# Substitutions in a minibinder against a TfoX/Sxy family protein

Target, a TfoX/Sxy family protein from Spartinivicinus, possibly a single domain: MTATSITSTNEFIQTVQQLLKPLGDIGGKQIFGGYGLQIAAKQFAIIRGTTIYFRVDDITRQKYLDKGMQPFSYASTKGIVKVKQYYEAPEELIKYPTLLVKWAKEAVDIVVNKT

Starting minibinder, 94 residues: SFEELSDEEQKDKLEDFRDMLDHQLKEAGVSEEDRKRLVKLYDDKIERIEDGPLDFDEMRGEMVEAAKDSENREKAREIIEDFFDFMEDILRDQ

The two are predicted to dock like this:
Amino acid sequence: MTATSITSTNEFIQTVQQLLKPLGDIGGKQIFGGYGLQIAAKQFAIIRGTTIYFRVDDITRQKYLDKGMQPFSYASTKGIVKVKQYYEAPEELIKYPTLLVKWAKEAVDIVVNKT
Amino acid sequence: SFEELSDEEQKDKLEDFRDMLDHQLKEAGVSEEDRKRLVKLYDDKIERIEDGPLDFDEMRGEMVEAAKDSENREKAREIIEDFFDFMEDILRDQ
């Protein structure tokens, strides 16, 4: 029996994976302070806490910026490093599974269509 | 792209990733001694950027090999592999 598996993050990861099933088989693994979501062994998202960061390119980034979303970031000895390839998904997307899948599909298309 | 940056700019970005690697090794319980040794190996490699393009596959292999001397060698190896996967994905794009 699994006596201690409860974290809000673990349940969130499972929920997101379930919501994104229309995209295909969603895998993942622990990465630097977060959980990387994968499809076809290509990472398209990072989950940290209960925040999803989706992979973006120069075109798709704009709508994230328009909504005031922040890039994935981490602290270094020289200050805060922003990773412009991943942007915070608006928190409300969890409430709208079809829209969440649409935004996630854009991220998947970026990573699976890359050379 | 990363390859089009100057040696100095490339090194600056790689040092930011070094700080991320060091943090992950510490969070995983890799000893301070082992962390410093692995980080030094990384630093020594990026200092050679002026001698020619870095070979990330070679760097990964050398650091994975060095991790075998760590008390937590399986965890250290896993972190190093994941680190290079993440860093190369970021640097290769945009």
């Amino acid at each position: 029996m699994t006596a201690t598996s409860i974290t809000s993050t673990n349940e969130f990861i499972q929920t997101v994976q379930q919501l994104l099933k229309p995209l295909g088989d969603i895998g993942g693994k622990q990465i630097f302070g977060g959980y990387g979501l994968q499809i076809a062994a290509k990472q398209f998202a990072i989950i940290r806490g209960t925040t999803i960061y989706f992979r973006v390119d120069d075109i798709t980034r704009q709508k994230y910026l328009d909504k005031g979303m922040q890039p994935f970031s981490y602290a270094s000895t020289k200050g805060i490093v922003k990773v412009k390839q991943y942007y915070e998904a608006p928190e409300e997307l969890i409430k709208y599974p079809t829209l969440l899948v649409k935004w996630a599909k854009e991220a998947v298309d970026i990573v699976v269509n890359k050379t | 792209s990363f390859e089009e940056l100057s040696d100095e700019e490339q090194k600056d970005k790689l040092e930011d990733f070094r700080d991320m690697l060091d943090h992950q090794l510490k969070e995983a319980g890799v000893s301070e001694e082992d962390r410093k040794r692995l980080v030094k190996l990384y630093d020594d490699k990026i200092e050679r950027i002026e001698d020619g393009p870095l070979d990330f596959d070679e760097m990964r292999g050398e650091m994975v090999e060095a991790a075998k001397d760590s008390e937590n060698r399986e965890k250290a190896r896993e972190i190093i592999e994941d680190f290079f996967d993440f860093m190369e994905d970021i640097l290769r794009d945009q």

The binder met the target with helices 1 and 4. Helix 1 faced the target's S76–K78 loop and nearby Y74 and V81. Helix 4 ran from target K29 past I46 to R55 and the V83–Y86 segment, and both helices touched target F32. All structures here, and all gains, losses and neutral effects, are computational estimates rather than measurements.

## Round 1: D82W

Binder D82, in helix 4, formed a salt bridge with target K29 and lay against F32. The predicted consequence of D82W was greatly strengthened binding.

The tryptophan rested on target I31 and hydrogen-bonded to Q43. Binder F86 and D93 gained contacts with target Y86 and Q85, while binder Q24 lost its bond to the I31 backbone and F83 left F32. Covering nonpolar surface while still donating a hydrogen bond probably outweighed the salt bridge. D82W was carried forward.

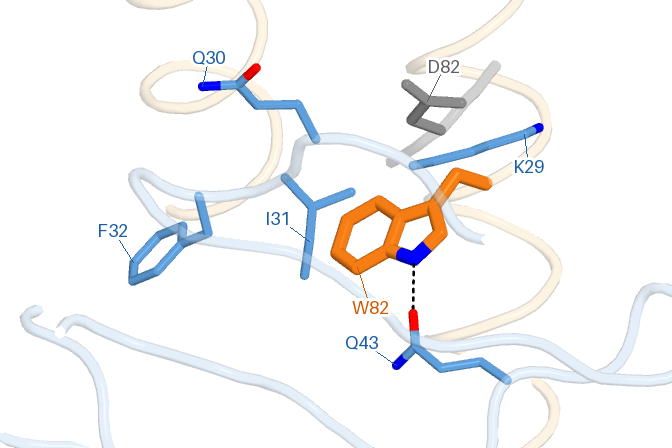
D82W with target K29, Q30, I31, F32 and Q43, showing the old side chain in gray, the new in orange and target residues in blue. Throughout, dashed lines are the polar contacts of just the one model drawn; only those that persist from model to model count as bonds in the text.

## Round 2: D89S

Binder D89, further along helix 4, formed salt bridges with target R55 and K114. Per the model, D89S probably lowered affinity.

Serine kept a hydrogen bond to R55, but binder D93 lost its backbone bond to target Q85. A neutral hydroxyl was likely a poor substitute for a carboxylate between two positive charges. D89 stayed.

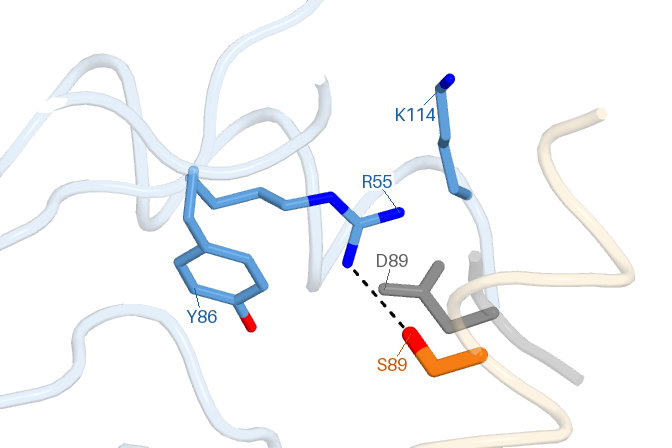
D89S with target R55, Y86 and K114.

## Round 3: I90E

Binder I90, in helix 4, sat against target V83, Q85 and Y86, with a backbone hydrogen bond to Q85. With I90E, the binder was predicted to hold the target far more loosely.

The complex could not be modelled reliably. Burying a charge against valine and an aromatic ring was presumably costly, and the substitution was dropped.

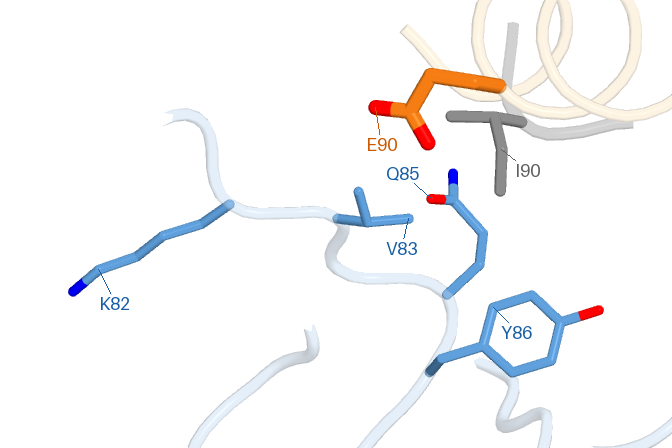
I90E with target K82, V83, Q85 and Y86.

## Round 4: D19Q

Binder D19, in helix 1, nestled against target S76 and T77, hydrogen-bonding to both and to the T77 backbone. The computed consequence of D19Q was much weaker binding.

Glutamine retained only S76, and binder D16 lost its own bond to that serine. A new contact between binder R92 and target K114 did not compensate. The loop seemed to need a short carboxylate to accept its hydrogen bonds. D19 stayed.

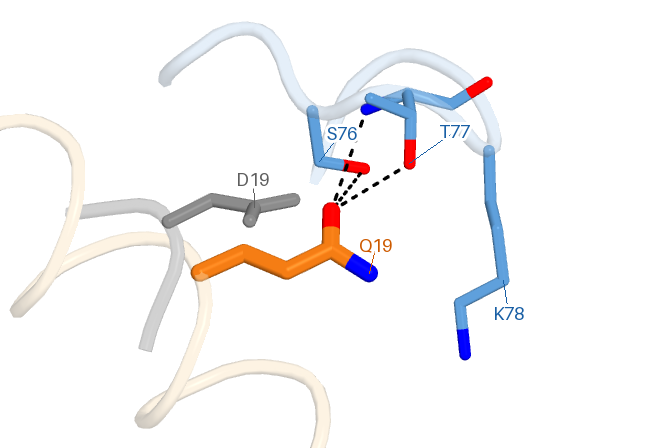
D19Q with target S76, T77 and K78.

## Round 5: I90L

Binder I90 still contacted target V83, Q85 and Y86. Per the model, I90L probably boosted affinity.

Leucine kept those contacts and the backbone bond to Q85, while binder F86 gained contacts with target F32 and I46. Unlike glutamate, leucine preserved the nonpolar surface, and its different branching may have seated helix 4 better. D82W + I90L became the best design so far.

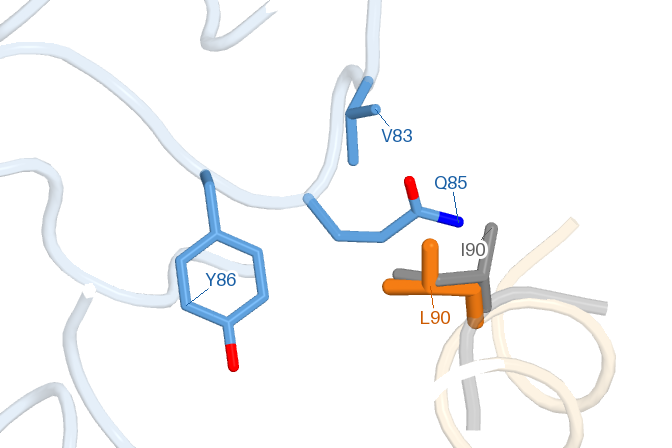
I90L with target V83, Q85 and Y86.

## Round 6: I79V

Binder I79, in helix 4, only grazed target Q30 and I31. The I79V variant was expected to bind more loosely than the best design so far.

Valine made no lasting target contact, and binder E27 lost a hydrogen bond to the target G33 backbone. The extra carbon of isoleucine may have supported packing near this loop. I79 stayed.

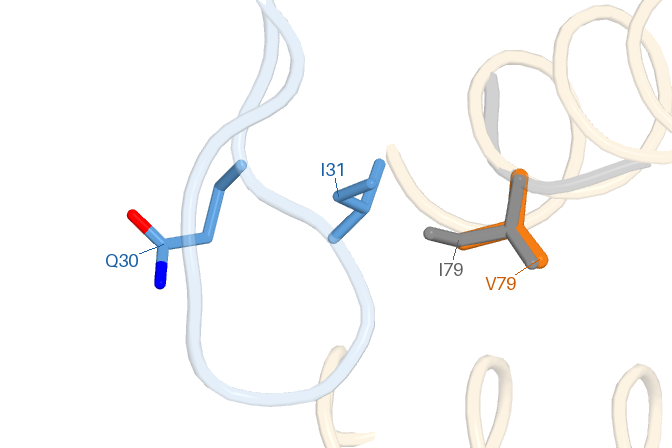
I79V with target Q30 and I31.

## Round 7: F17W

Binder F17, in helix 1, made slight contact with target Y74. The modelled consequence of F17W was sharply weakened binding.

Tryptophan touched Y74 just as lightly, and the bond from binder E27 to target G33 disappeared. These contacts hardly explained so large a loss, though the bigger ring may have disturbed the binder's own packing. F17 stayed.

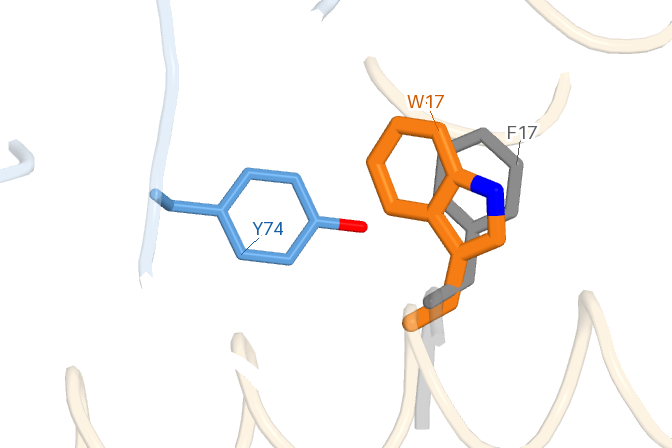
F17W with target Y74.

## Round 8: D16W

Binder D16, in helix 1, hydrogen-bonded to target S76, formed a salt bridge with K78 and touched V81. Per the model, D16W probably lowered affinity substantially.

The ring lay against K78 and V81 but made neither polar interaction. Binder D12 lost its backbone bond to K78, D19 its bond to S76, and M20 its contact with target F32. Bulk here apparently disrupted a shared polar network. D16 stayed.

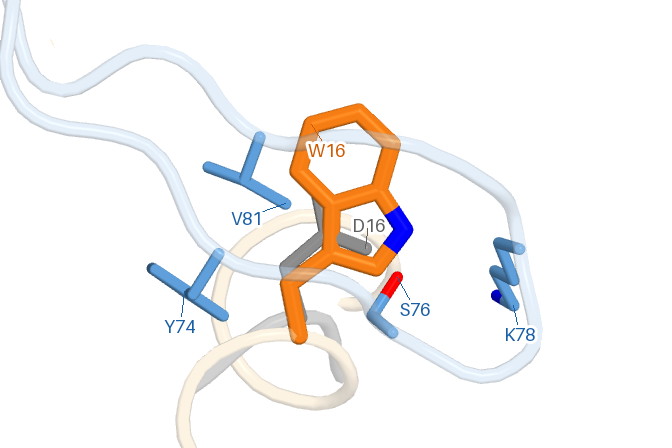
D16W with target Y74, S76, K78 and V81.

## Round 9: Q94M

Binder Q94, the C-terminal residue, brushed target K84 and Q85. With Q94M, the binder was predicted to hold the target about as tightly as the best design so far.

Methionine made the same faint contacts, suggesting that this terminus was too exposed for added hydrophobicity to matter. It was not adopted.

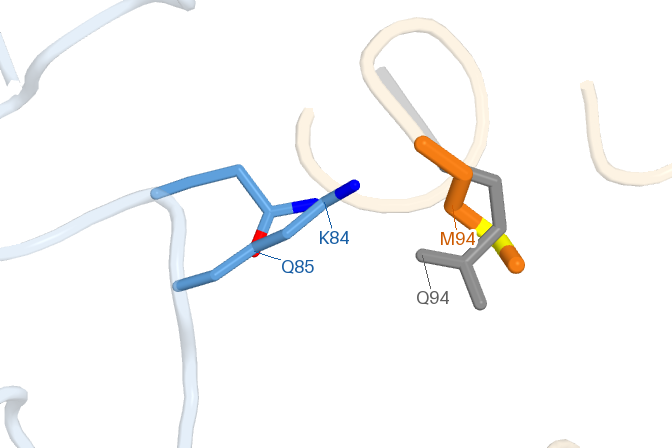
Q94M with target K84 and Q85.

## Round 10: D19M

Binder D19 held its hydrogen bonds to target S76 and T77. The predicted consequence of D19M was much weaker binding.

Methionine merely touched S76. Binder E15 lost its salt bridge to target K78, D16 its bond to S76, and M20 its contact with F32, although E27 reached F32. As with glutamine, a longer, neutral side chain seemed unable to anchor the loop. D19 stayed.

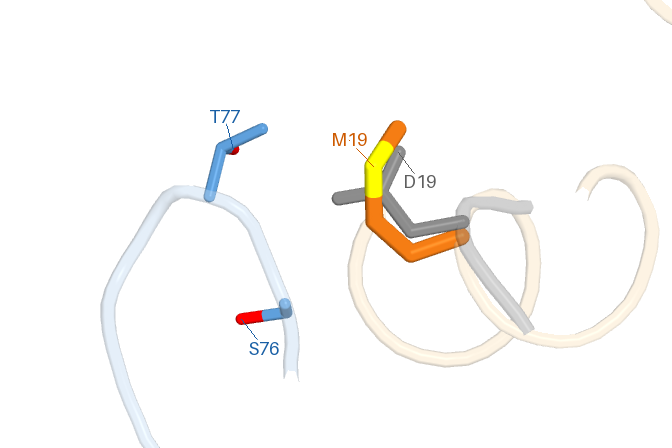
D19M with target S76 and T77.

## Round 11: Q24K

Binder Q24, in helix 1, lay against target F32 and hydrogen-bonded to its backbone. Per the model, Q24K probably cut affinity severely.

No dependable binding arrangement emerged. Lysine cannot accept hydrogen bonds as an amide can, and its charge may have been unwelcome beside F32. Q24 stayed.

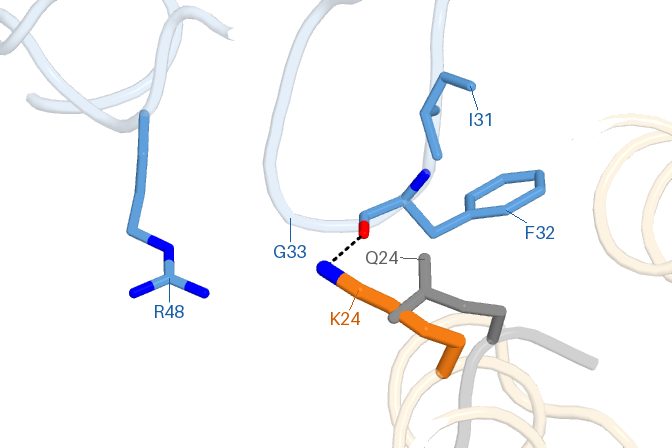
Q24K with target I31, F32, G33 and R48.

## Round 12: R92A

Binder R92, late in helix 4, only skimmed target K114. The R92A variant was computed to bind more loosely.

Alanine remained marginally in touch with K114, while binder W82 lost contact with target K29 and D93 lost its backbone bond to Q85. The effect was probably indirect, perhaps a shift of helix 4. R92 stayed.

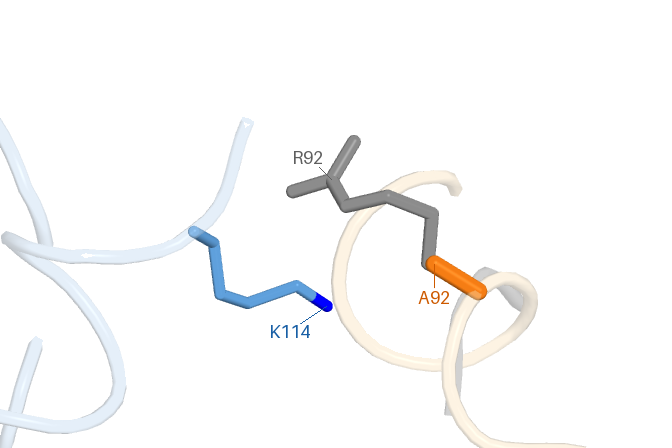
R92A with target K114.

## Round 13: E78K

Binder E78, in helix 4, lay just within reach of target K29. The expected consequence of E78K was greatly weakened binding.

The new lysine also grazed K29, and binder E27 lost its bond to target G33. Charge reversal may have turned attraction to K29 into repulsion, which needs no close contact. E78 stayed.

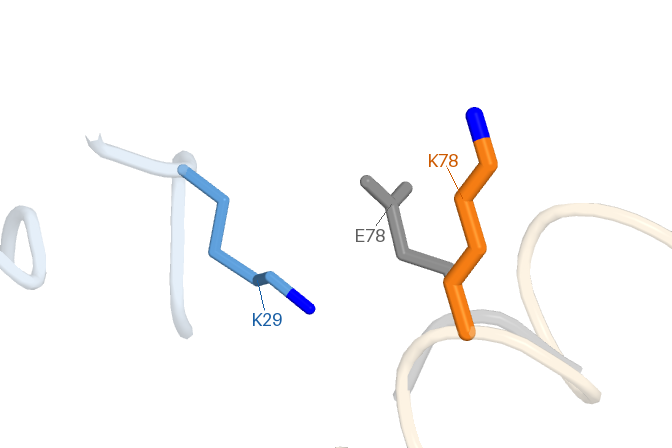
E78K with target K29.

## Round 14: F86V

Binder F86, in helix 4, was wedged against target F32, I46 and Y86. Per the model, F86V probably lowered affinity drastically.

The binder could not be placed with any certainty. Valine was likely too small to span this hydrophobic patch, and it favors helices less. F86 stayed.

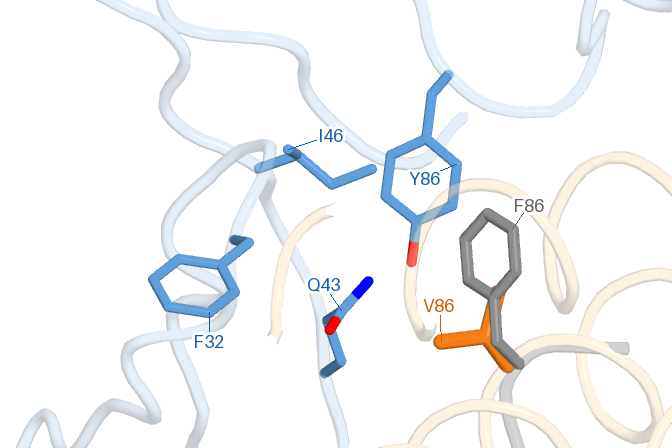
F86V with target F32, Q43, I46 and Y86.

## Round 15: M20F

Binder M20, in helix 1, contacted target F32 and Y74. With M20F, the binder was predicted to hold the target more loosely.

Phenylalanine kept Y74 but exchanged F32 for target F72. Binder W82 and F86 also lost F32, while E27 touched it and gave up its bond to G33. The rigid ring probably disturbed a cluster that flexible methionine accommodated. M20 stayed.

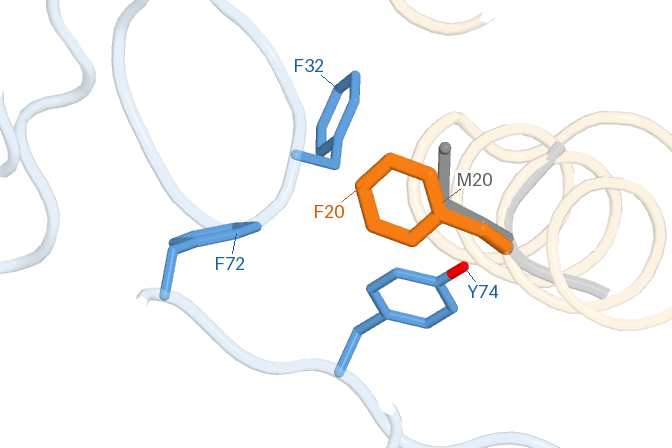
M20F with target F32, F72 and Y74.

## Round 16: D12T

Binder D12, in helix 1, engaged target K78 through a salt bridge and a backbone hydrogen bond. The modelled consequence of D12T was much weaker binding.

Threonine scarcely reached K78. Binder D19 lost its packing against target T77, E27 its bond to G33, and W82 its contact with K29. Removing the charge likely loosened the grip of helix 1 on the K78 loop. D12 stayed.

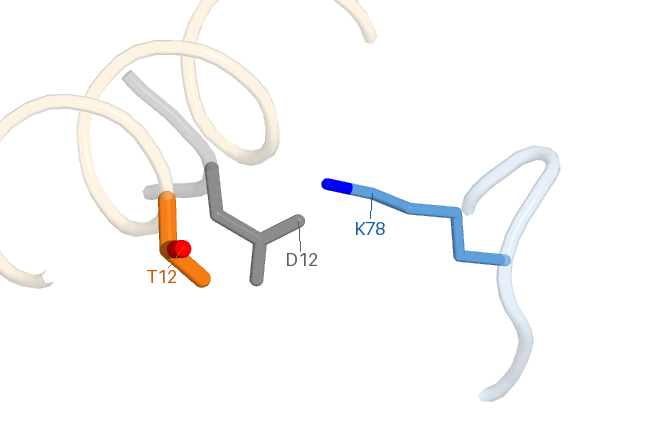
D12T with target K78.

## Round 17: L90R

Binder L90 rested on target V83, Q85 and Y86, with its backbone bonded to Q85. Per the model, L90R probably reduced affinity greatly.

As with glutamate, the modelled complex was unreliable, suggesting that this patch tolerated neither charge. L90 stayed.

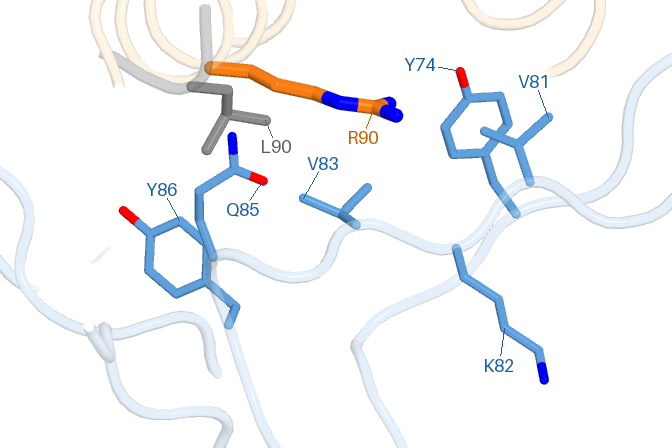
L90R with target Y74, V81, K82, V83, Q85 and Y86.

## The final design and what the target favored

The best design overall was D82W + I90L: SFEELSDEEQKDKLEDFRDMLDHQLKEAGVSEEDRKRLVKLYDDKIERIEDGPLDFDEMRGEMVEAAKDSENREKAREIIEWFFDFMEDLLRDQ

It had a confidently modelled interface and was predicted to bind far more strongly than the starting design.

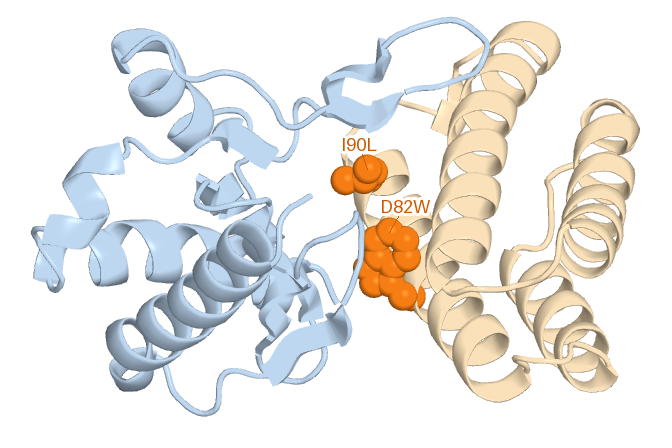
The final complex, with the target in pale blue, the binder in pale orange and the side chains that differ from the start as orange spheres.

The predictions favored a hydrophobic center built from binder W82, F86, L90 and M20. That meant a large ring able to hydrogen-bond to target Q43 at position 82, an aromatic spanning target F32, I46 and Y86 at 86, leucine beside target V83 at 90, and a flexible nonpolar chain at 20. Binder Q24 added a neutral amide at the F32 backbone.

Around this center, they favored acidic side chains. Binder D12, D16 and D19 held the target's S76–K78 loop, joined by the untested E15. Binder D89 and the untested D93 faced target R55 and K114, and E78 lay near target K29.

The changes they argued against were neutralizing the tested aspartates in these acidic patches, placing charge at binder position 90 or lysine at 24 or 78, shrinking F86, and enlarging F17 or M20. Even trimming the lightly engaged I79 or R92 lowered predicted affinity, and only the terminal position 94 appeared indifferent.